Client: What is the target, and where is the site?

Consultant: It is a RelE/ParE family toxin of a type II toxin-antitoxin system from Streptomycetaceae. The site spans a helical stretch, the loop after it and nearby strands.

Client: The target sequence is: MAGGGPGAGYSIEIGPEVREWLQQCPLPEYRAVERAADRLVEDGELLSFPLSSHLGGGLRELRVGPMRITYWLAPGRRAVLADGLP

The starting antibody Fv is: VH: QVQLVQSGAEVKKPGSSVKVSCKASGGTISKYIISWVRQAPGQGLEWMGWILDEFLQKNYAQKFQGRVIITADESSNTAYMELNSLKSEDTAVYYCAKSDYGRGGGSYRGYGFAFDIWGQGTMVTVSS VL: DIVLTQTPLSLPVSLGDQASISCRSSQSLLDSEGNIYLHWYLQKPGQSPKLLIYKVSNRASGVPDRFSGSGSGTDFTLKISRVEAEDLGVYFCSQKFGDGPITFGAGTKLELK

Here is the predicted structure of the unmutated complex.
């Protein structure tokens, strides 16, 4: 289950570049991203290495297999997944 | 009560390969960071690499890049370390060890690659 | 790579002594989030290492309170308030900093005089 659910945790917003990457990736990698997103919903700003790293300026990177998904934490407990690189 | 049980001792010739197994009980291998650490006789500890299979991540120490392959198999709940092109200086006890990961700060659970459970070690001897 | 320098390399003691082991890193281990991933292990003869202290000062499960860790930046200390026979062996510190490699100190052998 990709993205956030209702409640106290973060919600996940997926930008078009990340959506395109997810449509093209193998199923095991897609499911690993779903699990990572679930952890991001639960942990928010506390998500840490090796699953997440800071890129500076409030920008972060979610790390799943060969994929690096750039994200930032927005007001209202929103996590915005903006760009992906293999 | 997580336990890690490793495969038995091996004697190898130079140029060959070894594959050491590390089976978990009381937990799911794919949900841990599994690291491989070796210790040559009378020497200290040397990190070789780690795997976090749940998120398809691996990392190898630069010294072993190209010679080491770390994998995990969730169906058998076992992690593996294969070291290729063996040399006599690869003679060592090879350990697998686990770390948890998750929320930092305030939690007593270990982050930052604290190895809270170790396998019993596998002696690999490389000699002609 | 971050080098961890342990002193002393050998520490002869009598049972009941207080013991102190130093680990100094080649650079600060304080990361951008305020964490220090400096850990201590004991390896008894013929055994695997066992975690004693994680993140500078936190005792691992089952570790007696006679073990304590302290330090900041580059200087870290493991103390044993009253050495018992079961405490003899080799003590290692380890570190993790960012996405860099894990490194260990060379070890300190705690042994009877």
């Amino acid at each position: 289950m990709a993205g956030g659910g209702p409640g106290a945790g973060y919600s996940i917003e997926i930008g078009p570049e990340v959506r395109e990457w997810l449509q093209q990736c193998p199923l095991p990698e897609y499911r690993a991203v779903e699990r990572a997103a679930d952890r991001l919903v639960e942990d928010g700003e506390l998500l840490s290495f090796p699953l997440s790293s800071h890129l500076g300026g409030g920008l972060r990177e979610l790390r799943v297999g060969p994929m690096r998904i750039t994200y930032w934490l927005a007001p209202g407990r929103r996590a915005v997944l903006a760009d992906g690189l293999p | 009560q997580v336990q890690l049980v490793q495969s038995g001792a091996e004697v190898k010739k130079p140029g060959s390969s070894v594959k050491v197994s590390c089976k978990a009980s009381g937990g799911t291998i794919s949900k841990y960071i599994i690291s491989w650490v070796r210790q040559a006789p009378g020497q200290g500890l040397e990190w070789m690499g780690w795997i976090l299979d749940e998120f398809l991540q691996k990392n190898y120490a630069q010294k072993f890049q190209g010679r080491v392959i770390i994998t995990a198999d969730e169906s058998s709940n076992t992690a593996y370390m294969e070291l290729n092109s063996l040399k006599s200086e690869d003679t060592a006890v090879y350990y697998c060890a686990k770390s948890d990961y998750g929320r930092g700060g305030g939690s007593y659970r270990g982050y930052g690659f604290a190895f809270d459970i170790w396998g019993q070690g596998t002696m690999v001897t490389v000699s002609s | 790579d971050i080098v961890l320098t342990q002193t002393p390399l050998s520490l002869p003691v009598s049972l009941g002594d207080q013991a102190s082991i130093s680990c100094r890193s080649s650079q600060s281990l304080l990361d951008s989030e305020g964490n220090i991933y400096l850990h201590w292990y004991l390896q008894k003869p013929g055994q695997s290492p066992k975690l004693l202290i994680y993140k500078v000062s936190n005792r691992a499960s089952g570790v007696p309170d006679r073990f304590s860790g302290s330090g900041s930046g580059t200087d870290f200390t493991l103390k044993i308030s009253r050495v018992e026979a079961e405490d003899l062996g080799v003590y290692f510190c380890s570190q993790k900093f960012g996405d860099g490699p894990i490194t260990f100190g060379a070890g300190t052998k705690l042994e009877l005089k």

Consultant: Every structure and binding outcome here is computed, not measured. Numbering is sequential along each chain. Antibody residues carry VH or VL, and all others are the target's.

Client: How does a mutant with VH p.Phe55Leu and VH p.Gly104Glu fare?

Consultant: It is predicted to bind worse than the starting design. In CDR-H2, VH Phe55 lies against Arg35, Ala36, Arg39 and Leu51; leucine keeps all but Arg39. VH position 104 makes no lasting contact either way, and this pair cannot separate the two effects.

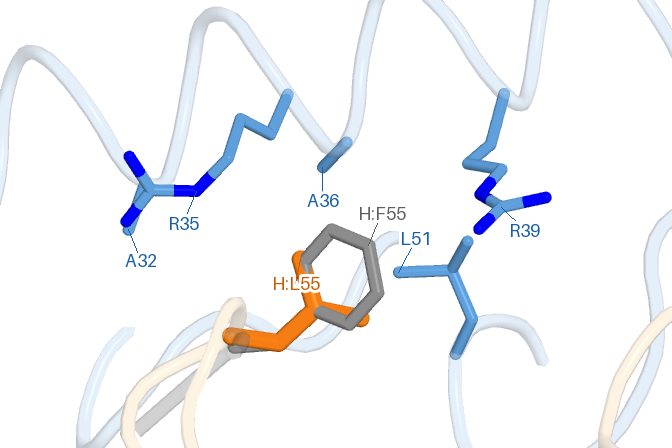
VH p.Phe55Leu near Arg35, Ala36, Arg39 and Leu51, with the old side chain gray, the new one orange and target residues blue. Dashes in these pictures mark polar contacts in a single prediction; the text counts only contacts that most of the models share.

Client: What about VH p.Leu56Asn?

Consultant: It underperforms in silico. VH Leu56 rests on Glu29 and Ala32 and forms a backbone hydrogen bond with Gly65. Asparagine only grazes Ala32 and Gly65, and VH Glu54 and VH Phe55 lose their hold on Arg39. A nonpolar side chain probably seats this loop better.

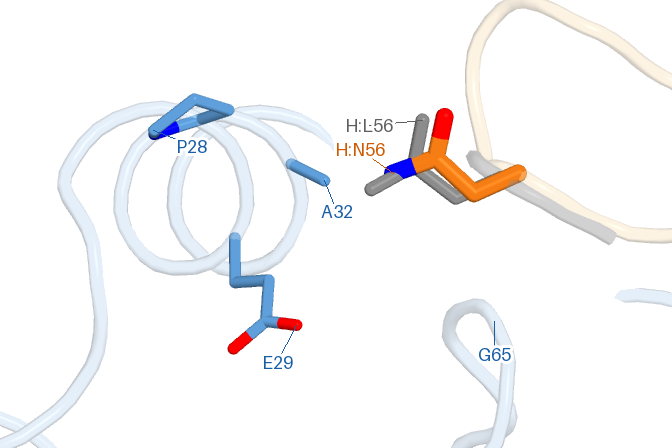
VH p.Leu56Asn beside Glu29, Ala32 and Gly65.

Client: And VL p.Glu33Tyr, in CDR-L1?

Consultant: Predicted binding is about the same. The glutamate hydrogen-bonds to His54, whereas tyrosine leans on His54 and Ser48 without that bond. The added packing may offset the loss.

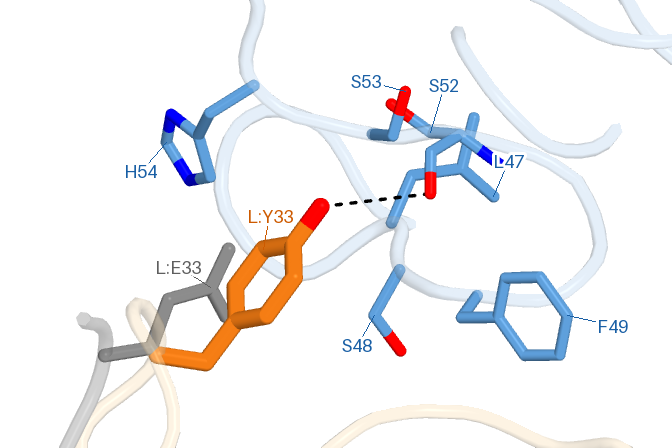
VL p.Glu33Tyr near Ser48, Phe49 and His54.

Client: What does VH p.Gln57Met do?

Consultant: It leaves expected affinity essentially unchanged. Methionine keeps glutamine's packing against Pro50 and Arg63 but gives up the hydrogen bonds to their backbone, which suggests those bonds are dispensable.

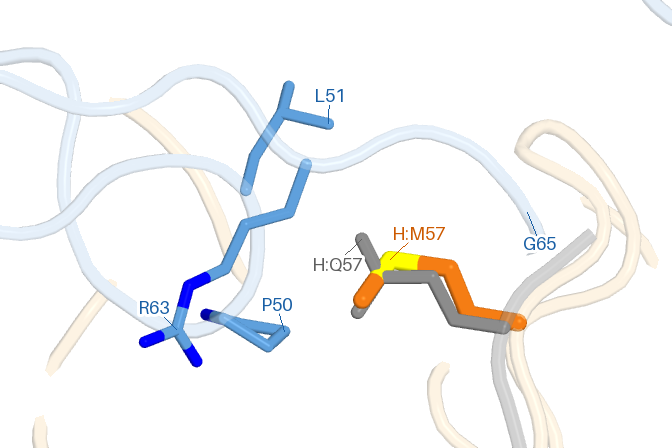
VH p.Gln57Met with Pro50, Leu51 and Arg63.

Client: Suppose VH p.Phe55Leu is paired with VL p.Lys96Phe?

Consultant: That mutant is far inferior by the score. In the parent, VL Lys96 of CDR-L3 touches Phe49, but the mutant has no reliable placement, so its contacts are unknown. A ring at VL position 96 may be too bulky, though that substitution is not isolated.

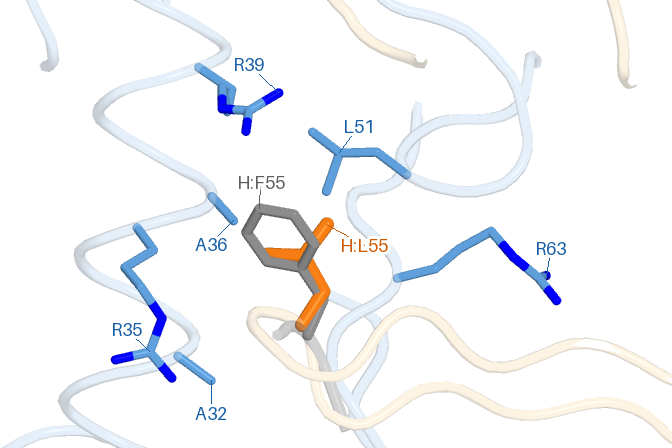
VH p.Phe55Leu with Arg35, Ala36, Arg39 and Leu51.

Client: How about VH p.Phe55Tyr, VH p.Gly102Pro and VL p.Asp99Arg together?

Consultant: They perform on a par with the parent in silico. Tyrosine retains phenylalanine's contacts except Arg39, and proline brushes the Ser48 to Pro50 loop. VL Arg99 stays on Phe49 and gains a salt bridge to Glu61, but sits near the like-charged Arg63. The VH Glu54 bridge to Arg39 disappears, so gains and losses may cancel.

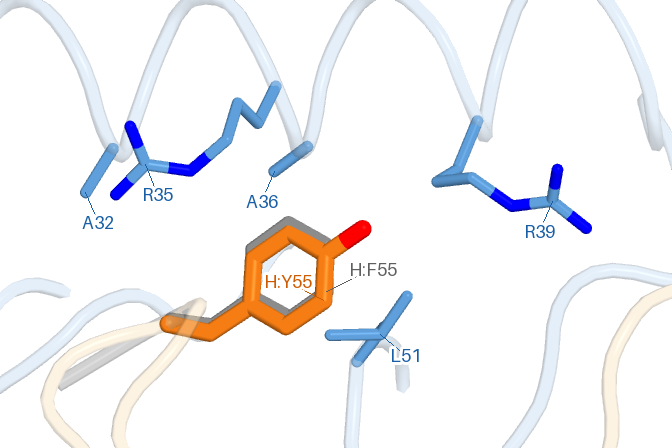
VH p.Phe55Tyr beside Arg35, Ala36, Arg39 and Leu51.

Client: And VH p.Phe55Trp?

Consultant: It is expected to reduce affinity sharply. Phenylalanine fits between the helix and Leu51, while tryptophan yields no dependable model of the complex. Its double ring is plausibly too large for that space.

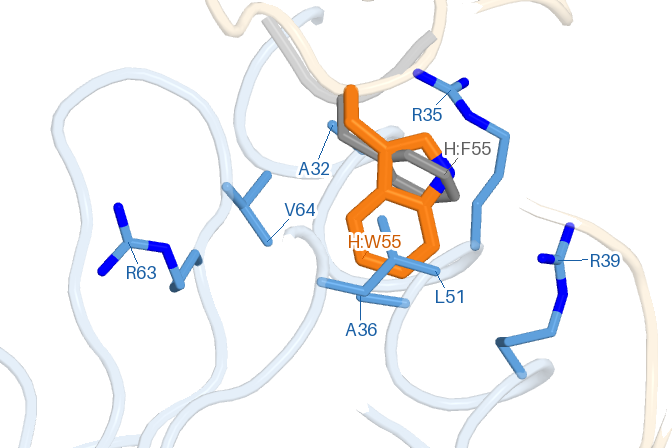
VH p.Phe55Trp with Arg35, Ala36, Arg39, Leu51 and Val64.

Client: What happens with VH p.Phe55Leu alone?

Consultant: The mutant is predicted to bind worse. Leucine again misses Arg39, and neighboring VH Leu56 loses its backbone bond to Gly65. The tyrosine mutant also misses Arg39 without an overall penalty, so the likelier lesson is that a single aromatic ring fills this space best.

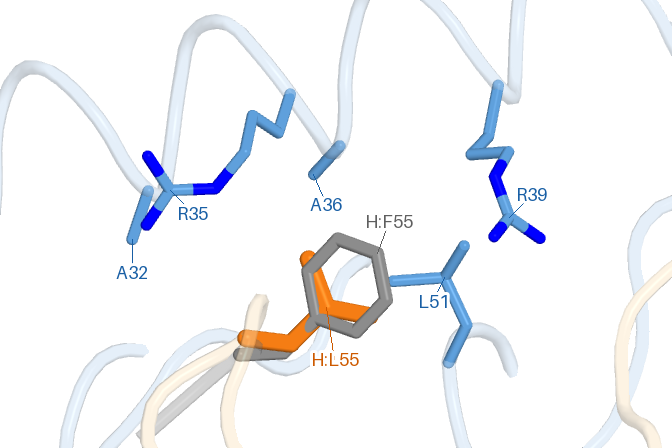
VH p.Phe55Leu near Ala32, Arg35, Ala36, Arg39 and Leu51.

Client: How does VL p.Lys96Leu compare?

Consultant: It outperforms the parent in silico and takes its place. Both residues touch Phe49, but leucine presumably suits that ring by offering a compact, uncharged surface. VH Tyr101 also gains packing against Pro50 and Leu51, although the VH Leu56 bond to Gly65 is lost.

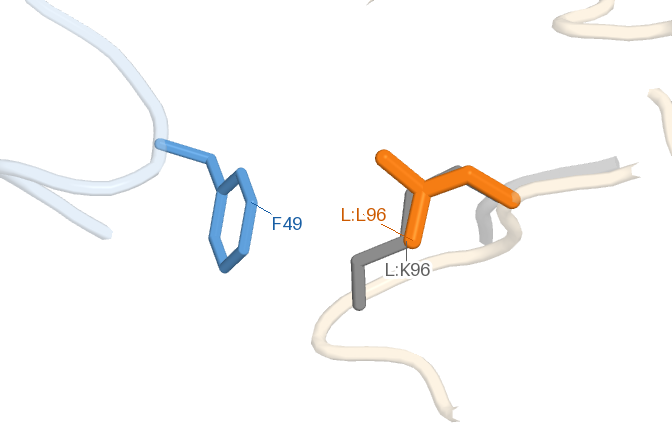
VL p.Lys96Leu beside Phe49.

Client: On that parent, what of VH p.Ile29Val, VH p.Gln57Leu and VH p.Lys58Glu?

Consultant: The trio is expected to enhance affinity, and all three carry forward. VH Leu57 trades glutamine's hydrogen bonds for broader packing across Pro50, Leu51, Arg63 and Val64, and the VH Leu56 bond to Gly65 returns. The other two positions make no consistent contact. Leucine's fit is a plausible cause, since methionine's narrower packing brings no predicted gain, but the credit cannot be divided.

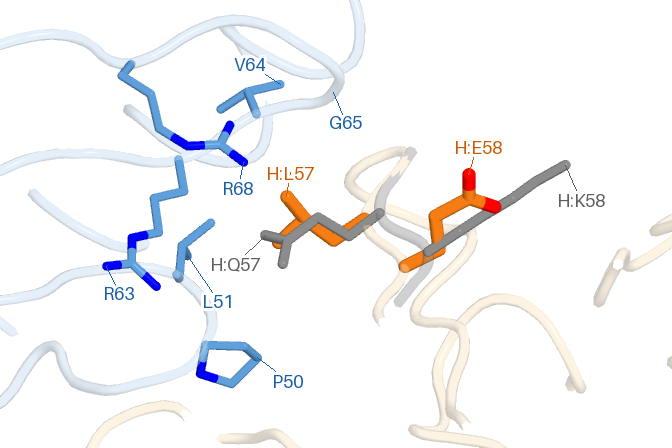
VH p.Gln57Leu and VH p.Lys58Glu with Pro50, Leu51, Arg63 and Val64.

Client: What about adding VH p.Gly110Asn and VL p.Gly98Pro?

Consultant: This mutant is superior by the score and becomes the parent. VL Pro98 settles against Phe49, which glycine only skims, while VH Asn110 gains a faint contact with Ser48. A few other packing contacts lapse, including VL Asp99 on Phe49. Replacing glycines may also stiffen both CDR3 loops, but neither substitution is assessed alone.

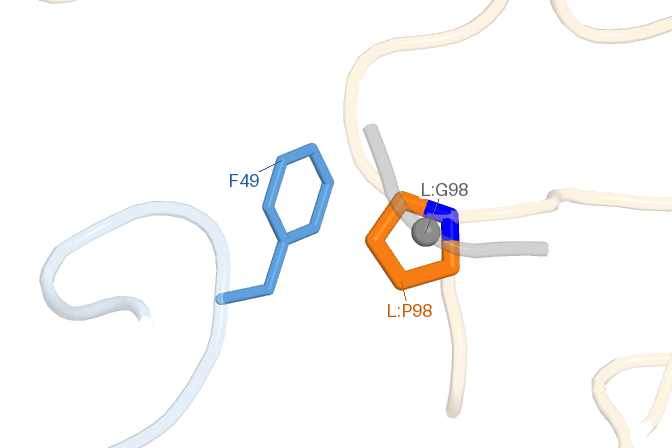
VL p.Gly98Pro beside Phe49.

Client: And VH p.Glu54Asp?

Consultant: Expected affinity holds about level, so the parent stays. The backbone hydrogen bond to Arg35 persists, and the shorter acid shifts its salt bridge from Arg39 to Arg35. Either arginine seems an adequate partner.

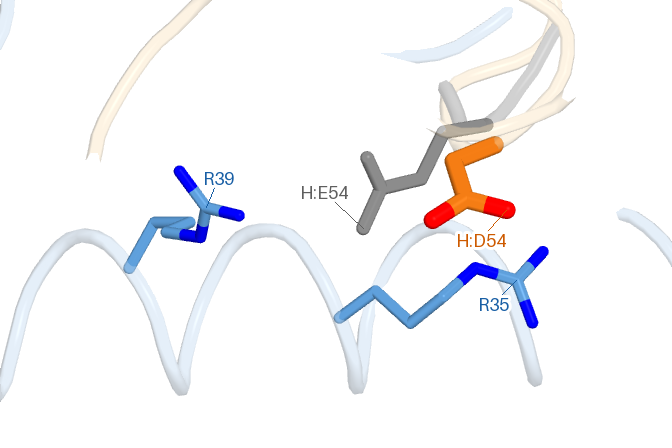
VH p.Glu54Asp with Arg35 and Arg39.

Client: How do VH p.Leu57Ile, VH p.Phe113Val and VL p.Leu96Arg fare together?

Consultant: They underperform badly in silico. Isoleucine loses Pro50 and Val64, valine keeps Phe49 but loses Pro50, and arginine puts a charge back beside Phe49. VL Pro98 also leaves that ring. Other VH residues gain contacts with Phe49 and Pro50, apparently without compensating, and no single substitution can be blamed.

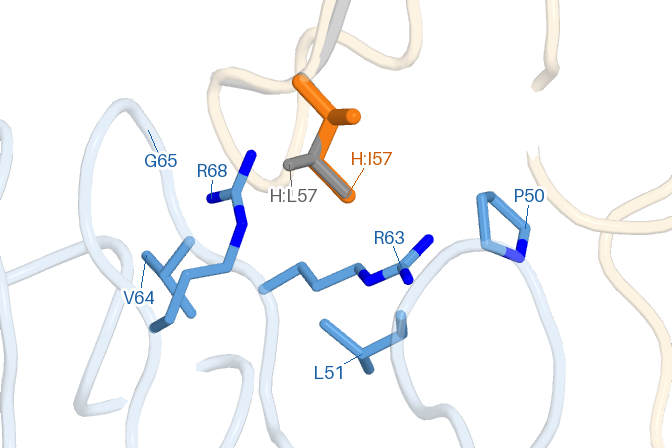
VH p.Leu57Ile with Pro50, Leu51, Arg63 and Val64.

Client: What does VH p.Trp50Ile do?

Consultant: It is predicted to bind much worse. Tryptophan lies against Pro50, and isoleucine touches both Pro50 and Phe49, so local contacts alone do not explain the drop. Elsewhere, VH Leu57 loses Val64, VL Pro98 loses Phe49, and VL Glu33 stops packing against His54. The large ring may brace the surrounding interface.

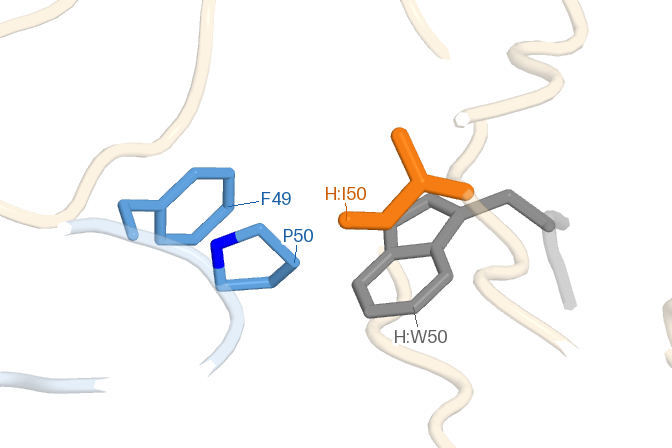
VH p.Trp50Ile beside Phe49 and Pro50.

Client: And VH p.Glu54Trp with VH p.Phe55Asp and VH p.Tyr101Leu?

Consultant: That combination is markedly inferior by the score, and its position on the target is uncertain. It removes the acid paired with Arg39, puts a charge where phenylalanine packs, and takes away the tyrosine that hydrogen-bonds to the Ser48 backbone and covers Pro50 and Leu51. Any of these could contribute.

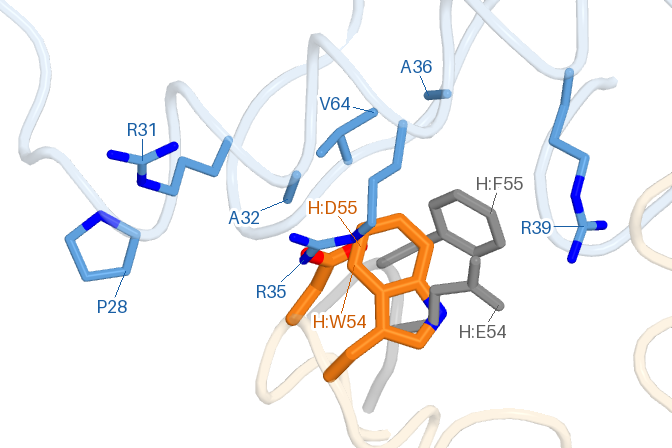
VH p.Phe55Asp and VH p.Glu54Trp laid onto the parent's pose, near Ala32, Arg35, Ala36 and Arg39.

Client: Which design comes out best overall?

Consultant: It carries VH p.Ile29Val, p.Gln57Leu, p.Lys58Glu and p.Gly110Asn, with VL p.Lys96Leu and p.Gly98Pro. It is predicted to bind far better than the starting design, with a confidently modeled interface.

Its sequence is: VH: QVQLVQSGAEVKKPGSSVKVSCKASGGTVSKYIISWVRQAPGQGLEWMGWILDEFLLENYAQKFQGRVIITADESSNTAYMELNSLKSEDTAVYYCAKSDYGRGGGSYRNYGFAFDIWGQGTMVTVSS VL: DIVLTQTPLSLPVSLGDQASISCRSSQSLLDSEGNIYLHWYLQKPGQSPKLLIYKVSNRASGVPDRFSGSGSGTDFTLKISRVEAEDLGVYFCSQLFPDGPITFGAGTKLELK

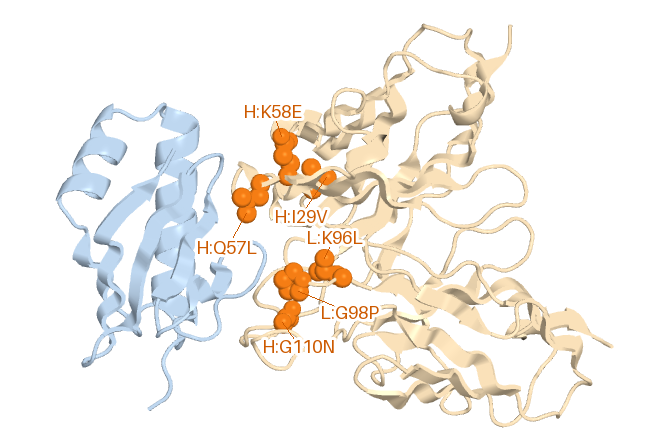
The final complex, with the target pale blue, the binder pale orange and side chains that differ from the start as orange spheres.

Client: So what does this target want from a binder?

Consultant: The predictions favor nonpolar cover over Phe49, Pro50 and Leu51. The best design supplies it with aromatic VH Trp50, VH Tyr101 and VH Phe113, alongside VH Leu57, VL Leu96 and VL Pro98. Against the helix, they favor a single aromatic ring at VH position 55 and leucine at VH position 56, both with backbone bonds to Gly65.

The polar contacts look more adaptable: either acid serves at VH position 54, and glutamate or tyrosine at VL position 33. The final model also pairs VH Arg103 with Asp43, VH Tyr108 with Ser48, and VL Asp99 with Arg63, though their individual value is untested.

The predictions argue against replacing VH Trp50 with a smaller aliphatic residue, putting leucine or tryptophan at VH position 55, or making VH position 56 small and polar. Less certainly, they also disfavor a positive charge or a bulky ring at VL position 96, beside Phe49.